Side-chain replacements in a minibinder against an Aspergillus PARP-type domain

The target was a PARP-type domain-containing protein from Aspergillus.

Target sequence: MPSYRLEQASTGRAGCQNKECKDEKVKIAKGELRLGTWVDTERIQAFFWRHWGCVTPRIIASLNENLGDDDEKDYEQLDGFEDLTPENQEKVKKALEQGHVDDKEWKGDIEMNRPGKNGFRKRGSKKKTAAAEVCLTITTM

Starting binder sequence: SIEDMSFNEIIRALRRLRAGVSPKFIRELREWGEHLDDDEREAFMKALKKLIRELREEERRARRRNQ

Backbone model:
């Protein structure tokens, strides 16, 4: 049921719904490619925005489902796609074809930026601090 | 408190606000809960909590008018 919208951000004031961005209060910069999830219910209609680099492979799969399974996708059916710069249009097309955003744009662990994955960090890893050299990862248990 | 509510607690609270909530809306909430990712769901829950506050305030005003 989710509908999506693509745009270059008109201001730098919108927050990102990614948990790490939200916790650090990181905003989406003016002009930056962003994806909005449109929630439409009887009482609530709202966009929930995130940086393009915070768009997970699960969301890319959801966008592809909205376009259908045919060999020839009509990218202009994506709300806001036709208003993007040619550069951003190519970023979106590439992501939809490969099933994930480009690794250089992705903000999470590379291993999680592949079709079928959901989330940003590999399970059991929280490499937020320099104390990551603890003996935890040496054991396979 | 409202801020600590789980998704199921939000649904229960909305059901108790009979004048403002339809069975259709409750079905929509459950469907959206299944389709949104965790981050989107958290944002949606924040909007629902705001709605609960507004509806409870309206009920308080209605009771005062009927005194």
């Amino acid at each position: 049921m989710p509908s999506y919208r693509l745009e270059q951000a008109s201001t730098g004031r919108a927050g990102c719904q990614n948990k790490e961005c939200k916790d650090e209060k990181v905003k989406i910069a003016k002009g930056e490619l962003r994806l909005g999830t449109w929630v439409d219910t009887e009482r609530i209609q709202a966009f929930f925005w995130r940086h393009w680099g915070c768009v997970t492979p699960r969301i890319i799969a959801s966008l592809n489902e909205n376009l259908g399974d045919d060999d020839e996708k009509d990218y202009e059916q994506l709300d806001g796609f036709e208003d993007l710069t040619p550069e951003n249009q190519e970023k979106v097309k590439k992501a939809l074809e490969q099933g994930h955003v480009d690794d250089k744009e992705w903000k999470g662990d590379i291993e999680m930026n592949r079709p079928g994955k959901n989330g940003f960090r590999k399970r059991g890893s929280k490499k937020k601090t320099a104390a990551a050299e603890v003996c935890l990862t040496i054991t396979t248990m | 408190s409202i801020e600590d509510m789980s998704f199921n607690e939000i649904i229960r609270a909305l059901r108790r606000l009979r004048a403002g909530v339809s069975p259709k809306f409750i079905r929509e909430l459950r469907e959206w809960g299944e389709h949104l990712d965790d981050d989107e769901r958290e944002a949606f829950m924040k909007a629902l909590k705001k709605l609960i506050r507004e509806l409870r305030e309206e009920e308080r005003r209605a009771r005062r008018r009927n005194q």

All structures and binding outcomes described here were computed, and none was measured.

The first design carried S22T, and its predicted interface was about as good as that of the starting binder, which remained the running best. Serine in this binder loop hydrogen-bonded to target E42. Threonine, which also has a hydroxyl, kept the bond and added some packing against E42, to no evident benefit.

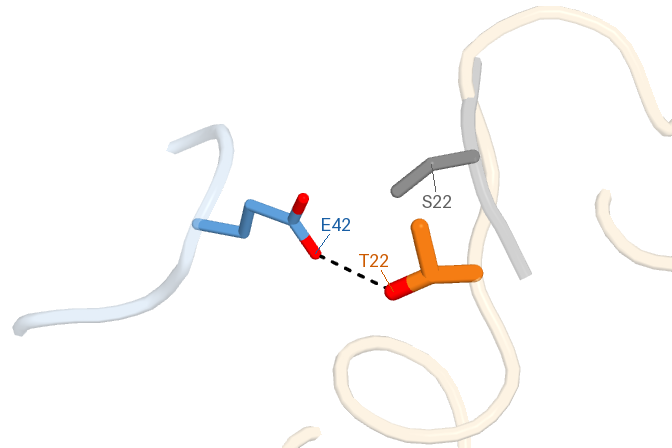
S22T beside target E42, with the old side chain in gray, the new one in orange and the target in blue. Each close-up shows one of several predicted models, with close polar atoms joined by dashes; only those that persist from model to model count as bonds in the text.

The next replacement was A47L, in helix 3, and the predicted hold on the target became far tighter. Alanine had touched target I44, whereas leucine reached both I44 and F48, probably covering more of this hydrophobic surface. A47L was carried forward.

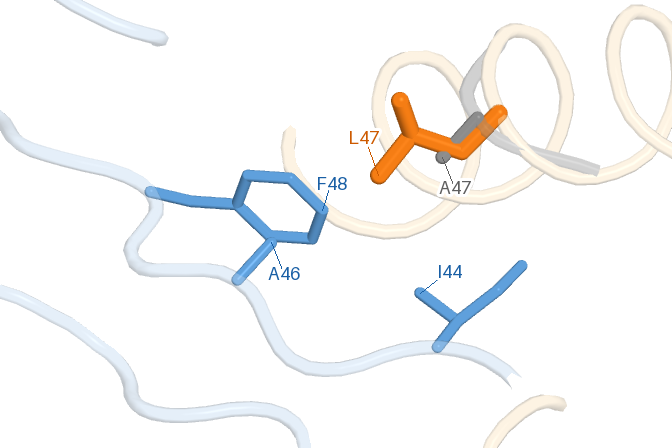
A47L with target I44, A46 and F48.

The E28K design was expected to bind far more weakly than the running best. The helix 2 glutamate had rested against target T41 and hydrogen-bonded to the backbone of target E42, while lysine only grazed target D40 and T41. Although lysine removed a pairing of like charges with E42, the lost bond and packing apparently mattered more. Contacts also shifted elsewhere.

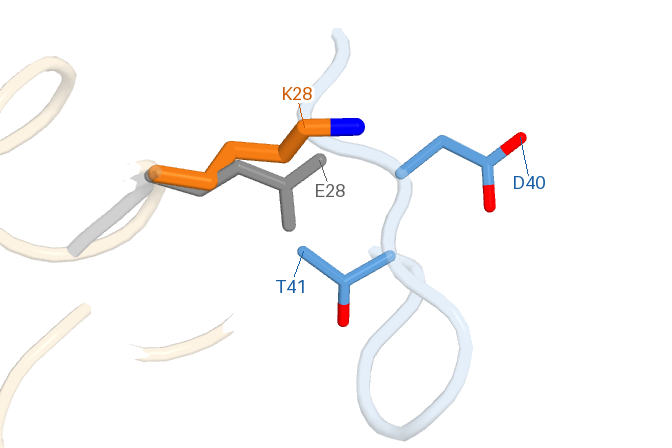
E28K with target D40 and T41, the old binder laid onto the new pose.

With L55H, in helix 3, the predicted interface was worse than that of the running best. Leucine had only brushed target R43, and histidine made no lasting contact. So small a difference did not readily explain the loss.

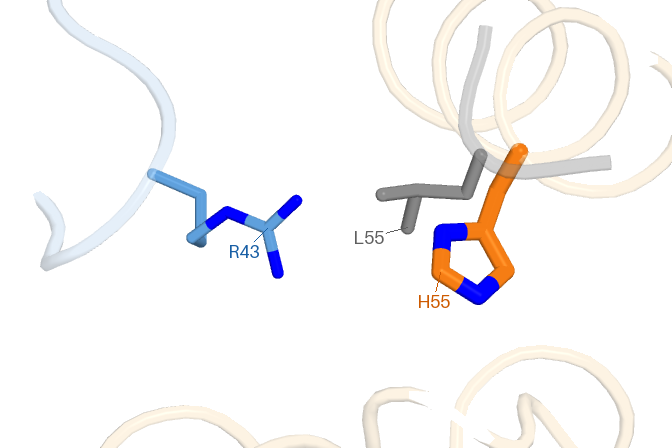
L55H near target R43.

One design combined F25Y in helix 2 with F44Y and L47Y in helix 3, and its modelled hold was far looser. Binder F25 had lain against target T41, E42 and R43, while binder F44 and L47 together covered target V39, I44 and F48. The variant could not be placed reliably. Burying hydroxyls without partners may have been costly, but no single replacement could be blamed.

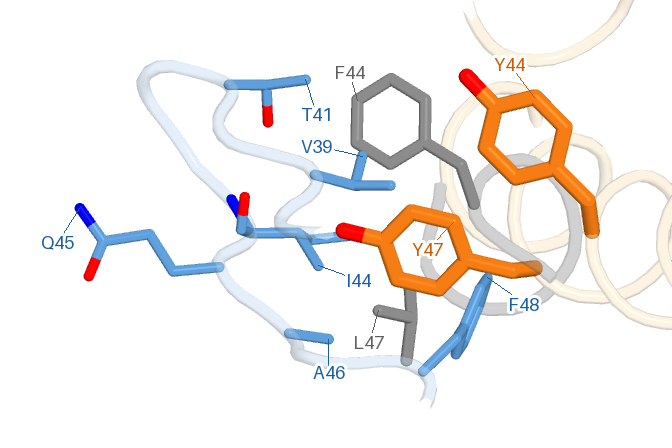
L47Y and F44Y with target V39, T41, I44, Q45, A46 and F48.

The L55M design was expected to bind about as tightly as the running best and was not kept. Methionine skimmed target R43 as leucine had. Taken with the histidine result, this hinted at a preference for a nonpolar, helix-friendly residue.

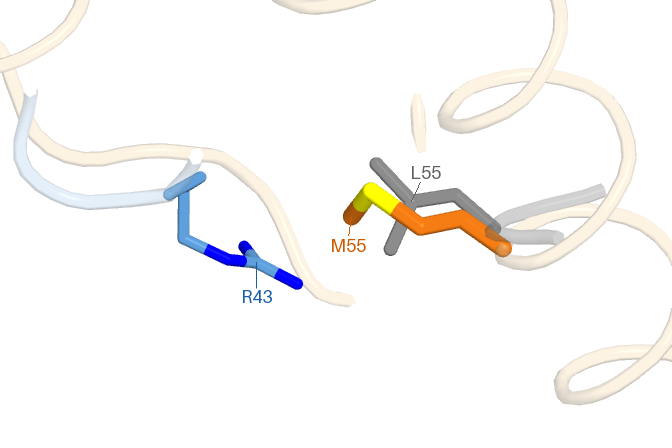
L55M near target R43.

For E28K together with the helix 3 replacements E40D and L48K, the predicted interface was far worse, and no dependable pose emerged. Binder E40 had formed a hydrogen bond to target T37 and a salt bridge to target R50, and binder L48 had touched target I44. A shorter acid or a charge beside isoleucine could have hurt, but E28K had already been very damaging alone.

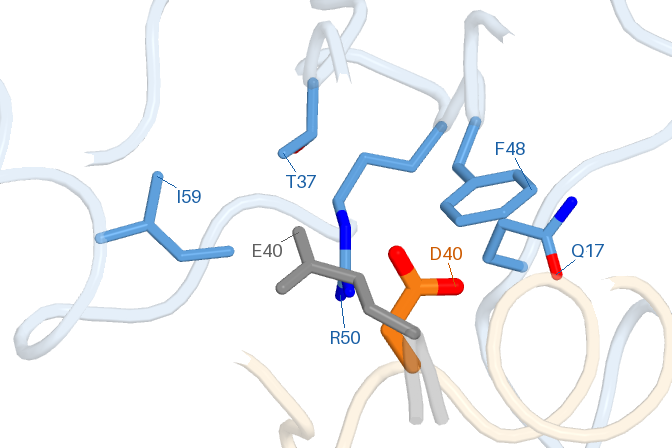
E40D with target Q17, T37, F48, R50 and I59, the variant laid onto the earlier design's pose.

The replacement L47M left the predicted hold neither tighter nor looser. Methionine retained leucine's contacts with target I44 and F48 and also reached target A46. Either nonpolar chain seemed large enough for this patch, and leucine stayed.

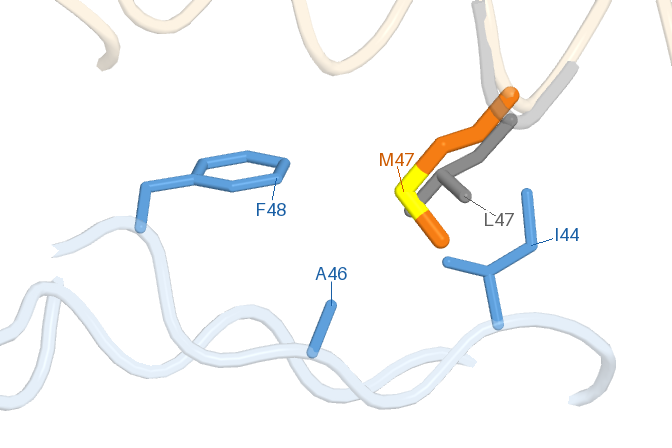
L47M with target I44, A46 and F48.

The H35F design was expected to bind more tightly than the running best. Histidine in helix 2 had leaned on target P2, and phenylalanine extended that contact to target Y4. A nonpolar ring plausibly suited the proline and tyrosine rings better than a polar imidazole did. H35F joined A47L in the running best.

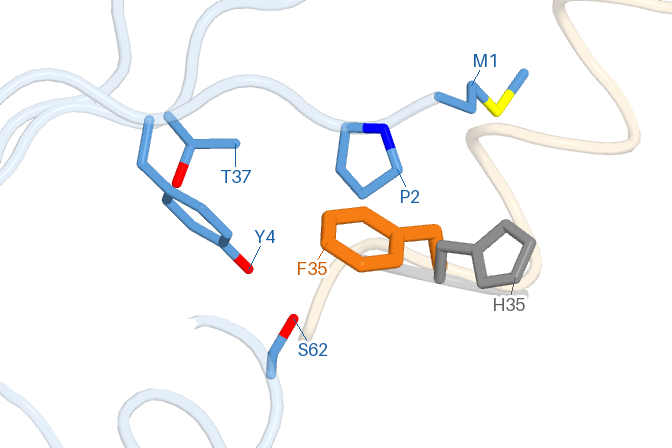
H35F with target M1, P2, Y4, T37 and S62.

The predicted interface for F35N, L36I and A43G together was far worse, and the binder's placement became uncertain. Previously, binder F35 had met target P2 and Y4, loop residue L36 had grazed target T37 and V39, and A43 in helix 3 had sat against target F48. Lost nonpolar surface and a helix-weakening glycine were possible causes, though their effects could not be separated.

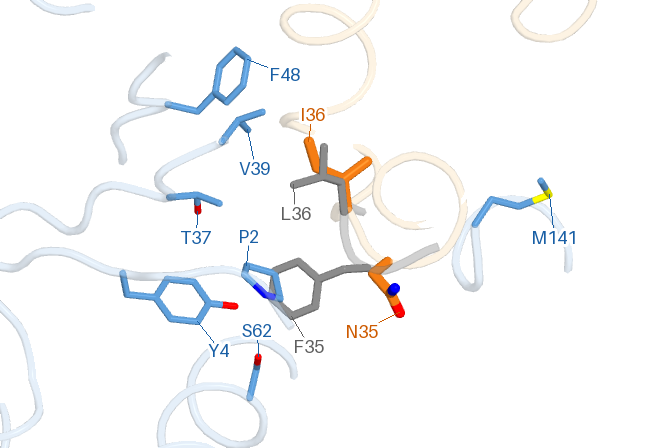
F35N and L36I with target P2, Y4, T37, V39, F48, S62 and M141.

S22T was then made in the newer background, and the modelled hold was essentially unchanged. The hydrogen bond to target E42 persisted, and binder K24 gained a contact with the same residue. Either hydroxyl side chain appeared adequate, and serine was retained.

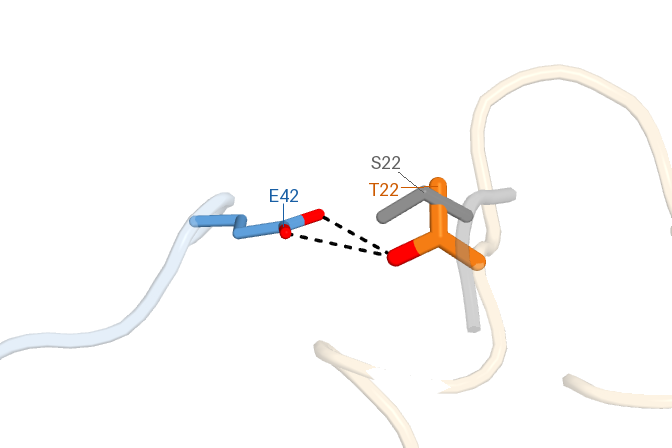
S22T beside target E42.

The F44L design was expected to bind about as tightly as the running best. Phenylalanine had spanned target V39, I44 and F48, whereas leucine reached only F48. Binder F25 picked up a contact with target I44, perhaps compensating. The replacement was not kept.

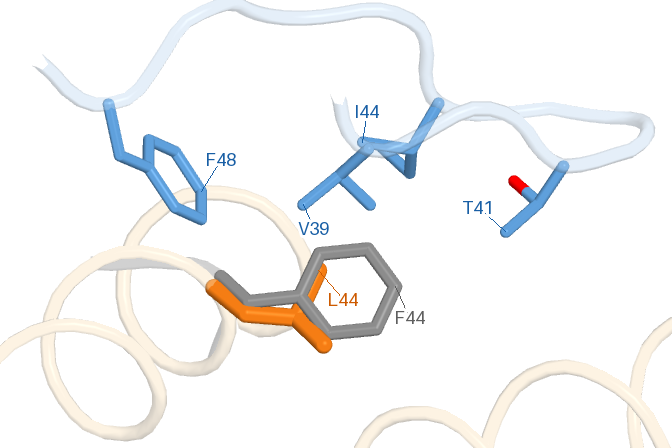
F44L with target V39, T41, I44 and F48.

With E31N, in helix 2, the predicted interface roughly equalled that of the running best, which stood. Glutamate had touched target M1, and asparagine found no regular partner, suggesting that this contact at the target's terminus contributed little.

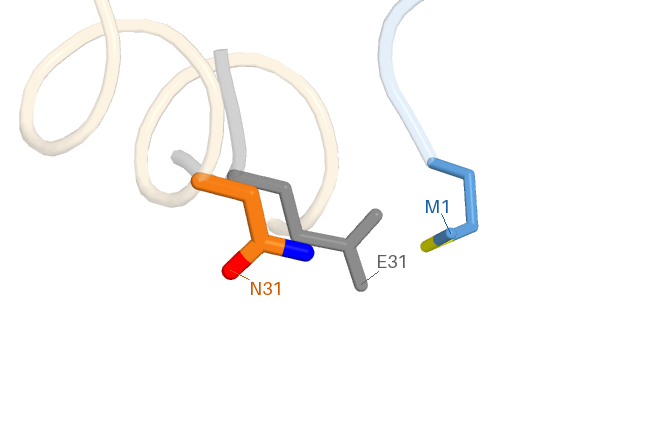
E31N near target M1.

The replacement K49R, in helix 3, neither tightened nor loosened the computed hold and was set aside. Both side chains were positively charged, and neither engaged the target consistently.

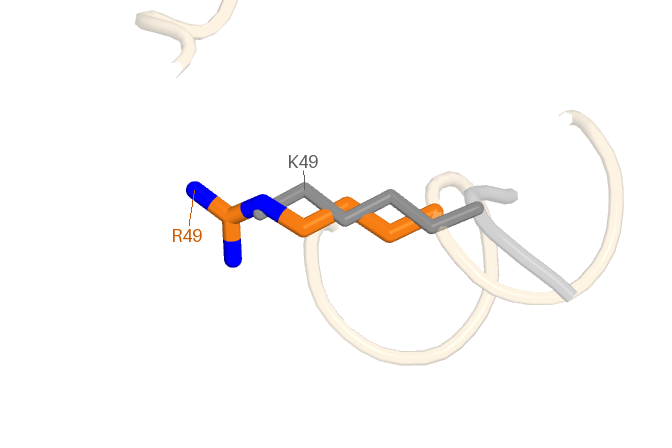
K49R, with no target residue close enough to be drawn.

The A43L design was expected to bind more weakly than the running best. Leucine kept alanine's contact with target F48 and added target Q17, but binder E40 lost its hydrogen bond to target T37. The extra bulk may have disturbed that neighboring polar interaction, showing that the same replacement could help at position 47 and hurt one helical turn away.

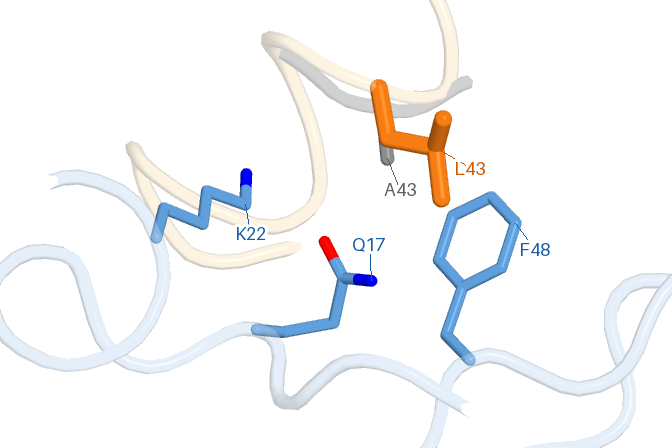
A43L with target Q17, K22 and F48.

For F25W, the predicted interface was worse than that of the running best. Tryptophan still lay against target E42 and R43 but exchanged packing on target T41 for a hydrogen bond. The smaller phenyl ring probably fitted this target loop better.

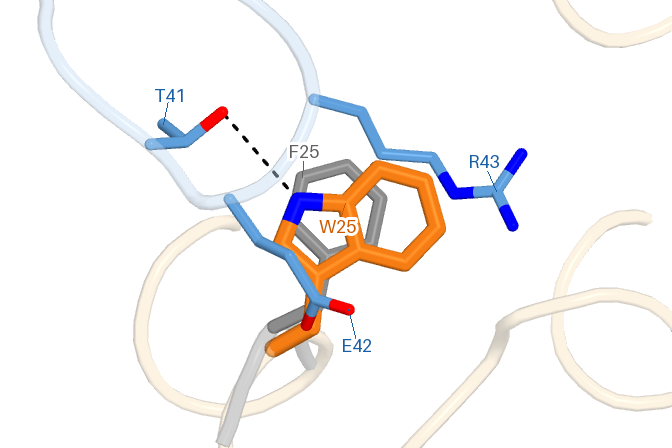
F25W with target T41, E42 and R43.

The next replacement was D37K, in the loop between helices 2 and 3, and the modelled hold became far looser. Aspartate had formed a salt bridge with target R50. Lysine lost it and lay against target R58, where repulsion between positive charges likely added to the cost.

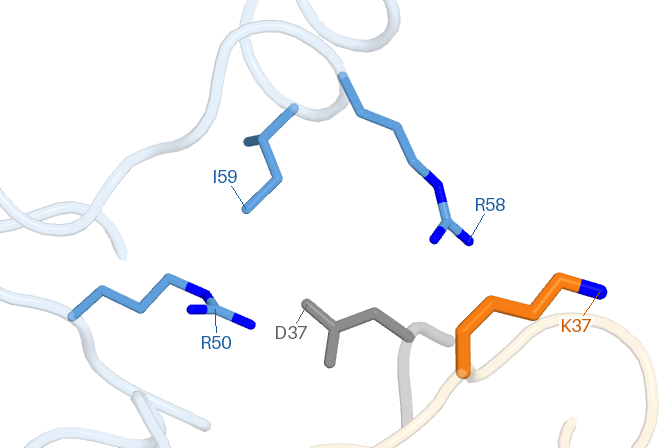
D37K with target R50, R58 and I59.

A design combining I11V, W32T and D37M was expected to bind more tightly than the running best. Position 11, in helix 1, had no consistent target contact before or after, and threonine at 32 preserved tryptophan's contacts with target P2 and V39. Methionine at 37 gave up the salt bridge to target R50 and settled against target R58 and I59, without lysine's charge. Meanwhile, binder D39 left target K19 and paired with R50, and binder F35 gained target M1 and T37. New packing with a substitute salt bridge might explain the gain, but none of these replacements was tried alone. All three were carried forward.

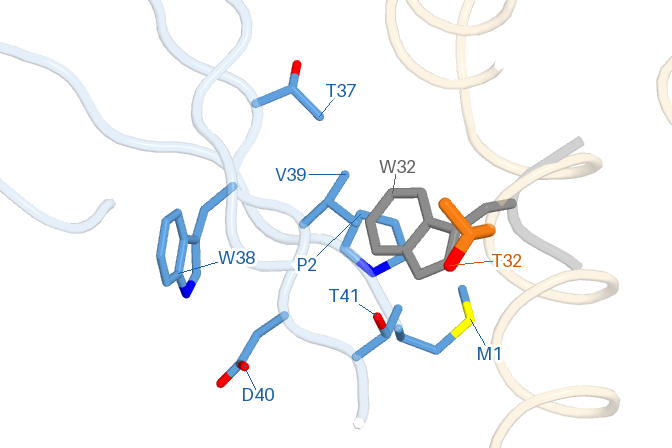
W32T with target M1, P2, T37, W38, V39, D40 and T41.

With K50P, the predicted interface was worse than that of the running best. Neither residue made a lasting target contact, yet binder L47 lost target F48 and binder F35 lost target M1. Proline lacks the backbone amide hydrogen that a helix uses, so it probably distorted helix 3.

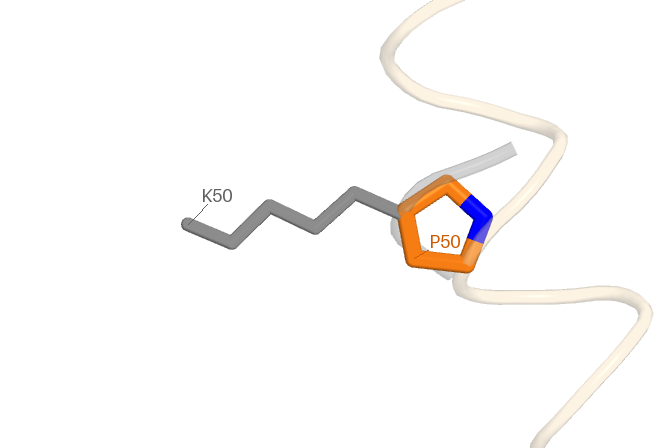
K50P, with no target residue close enough to be drawn.

The best design overall carried I11V, W32T, H35F, D37M and A47L, and was predicted to bind far better than the starting binder.

Final binder sequence: SIEDMSFNEIVRALRRLRAGVSPKFIRELRETGEFLMDDEREAFMKLLKKLIRELREEERRARRRNQ

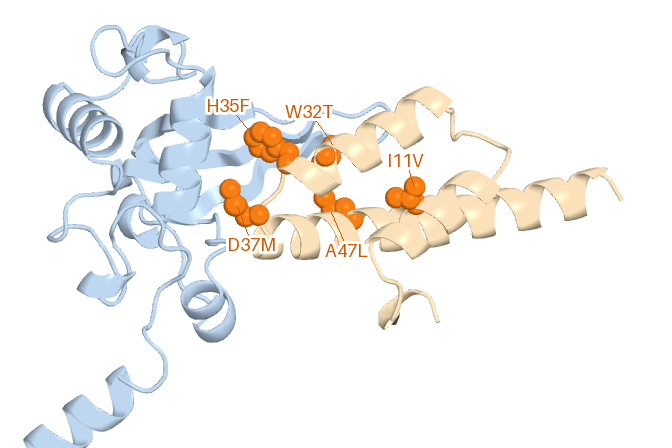
The whole final complex, with the target in pale blue, the binder in pale orange and the side chains that differ from the start as orange spheres.

Overall, the predictions favored a binder that covered target V39, I44 and F48 with a nonpolar face of helix 3. That meant leucine or methionine at 47, phenylalanine or leucine at 44 and a small alanine at 43, alongside the retained L48. They also favored phenylalanine at 35 against target P2 and Y4, and at 25 against the target loop from T41 to R43.

Around this core, the favored designs kept a hydroxyl at 22 for target E42, glutamate at 28 for that residue's backbone, and glutamate at 40 for target T37 and R50. Methionine at 37 and threonine at 32 were supported only as part of a combination, in which binder D39 also paired with R50. The predictions argued against lysine at 28 or 37, added bulk at 25 or 43, histidine at 55, tyrosines introduced together across the nonpolar contacts, and proline within helix 3, even at a position that did not itself engage the target.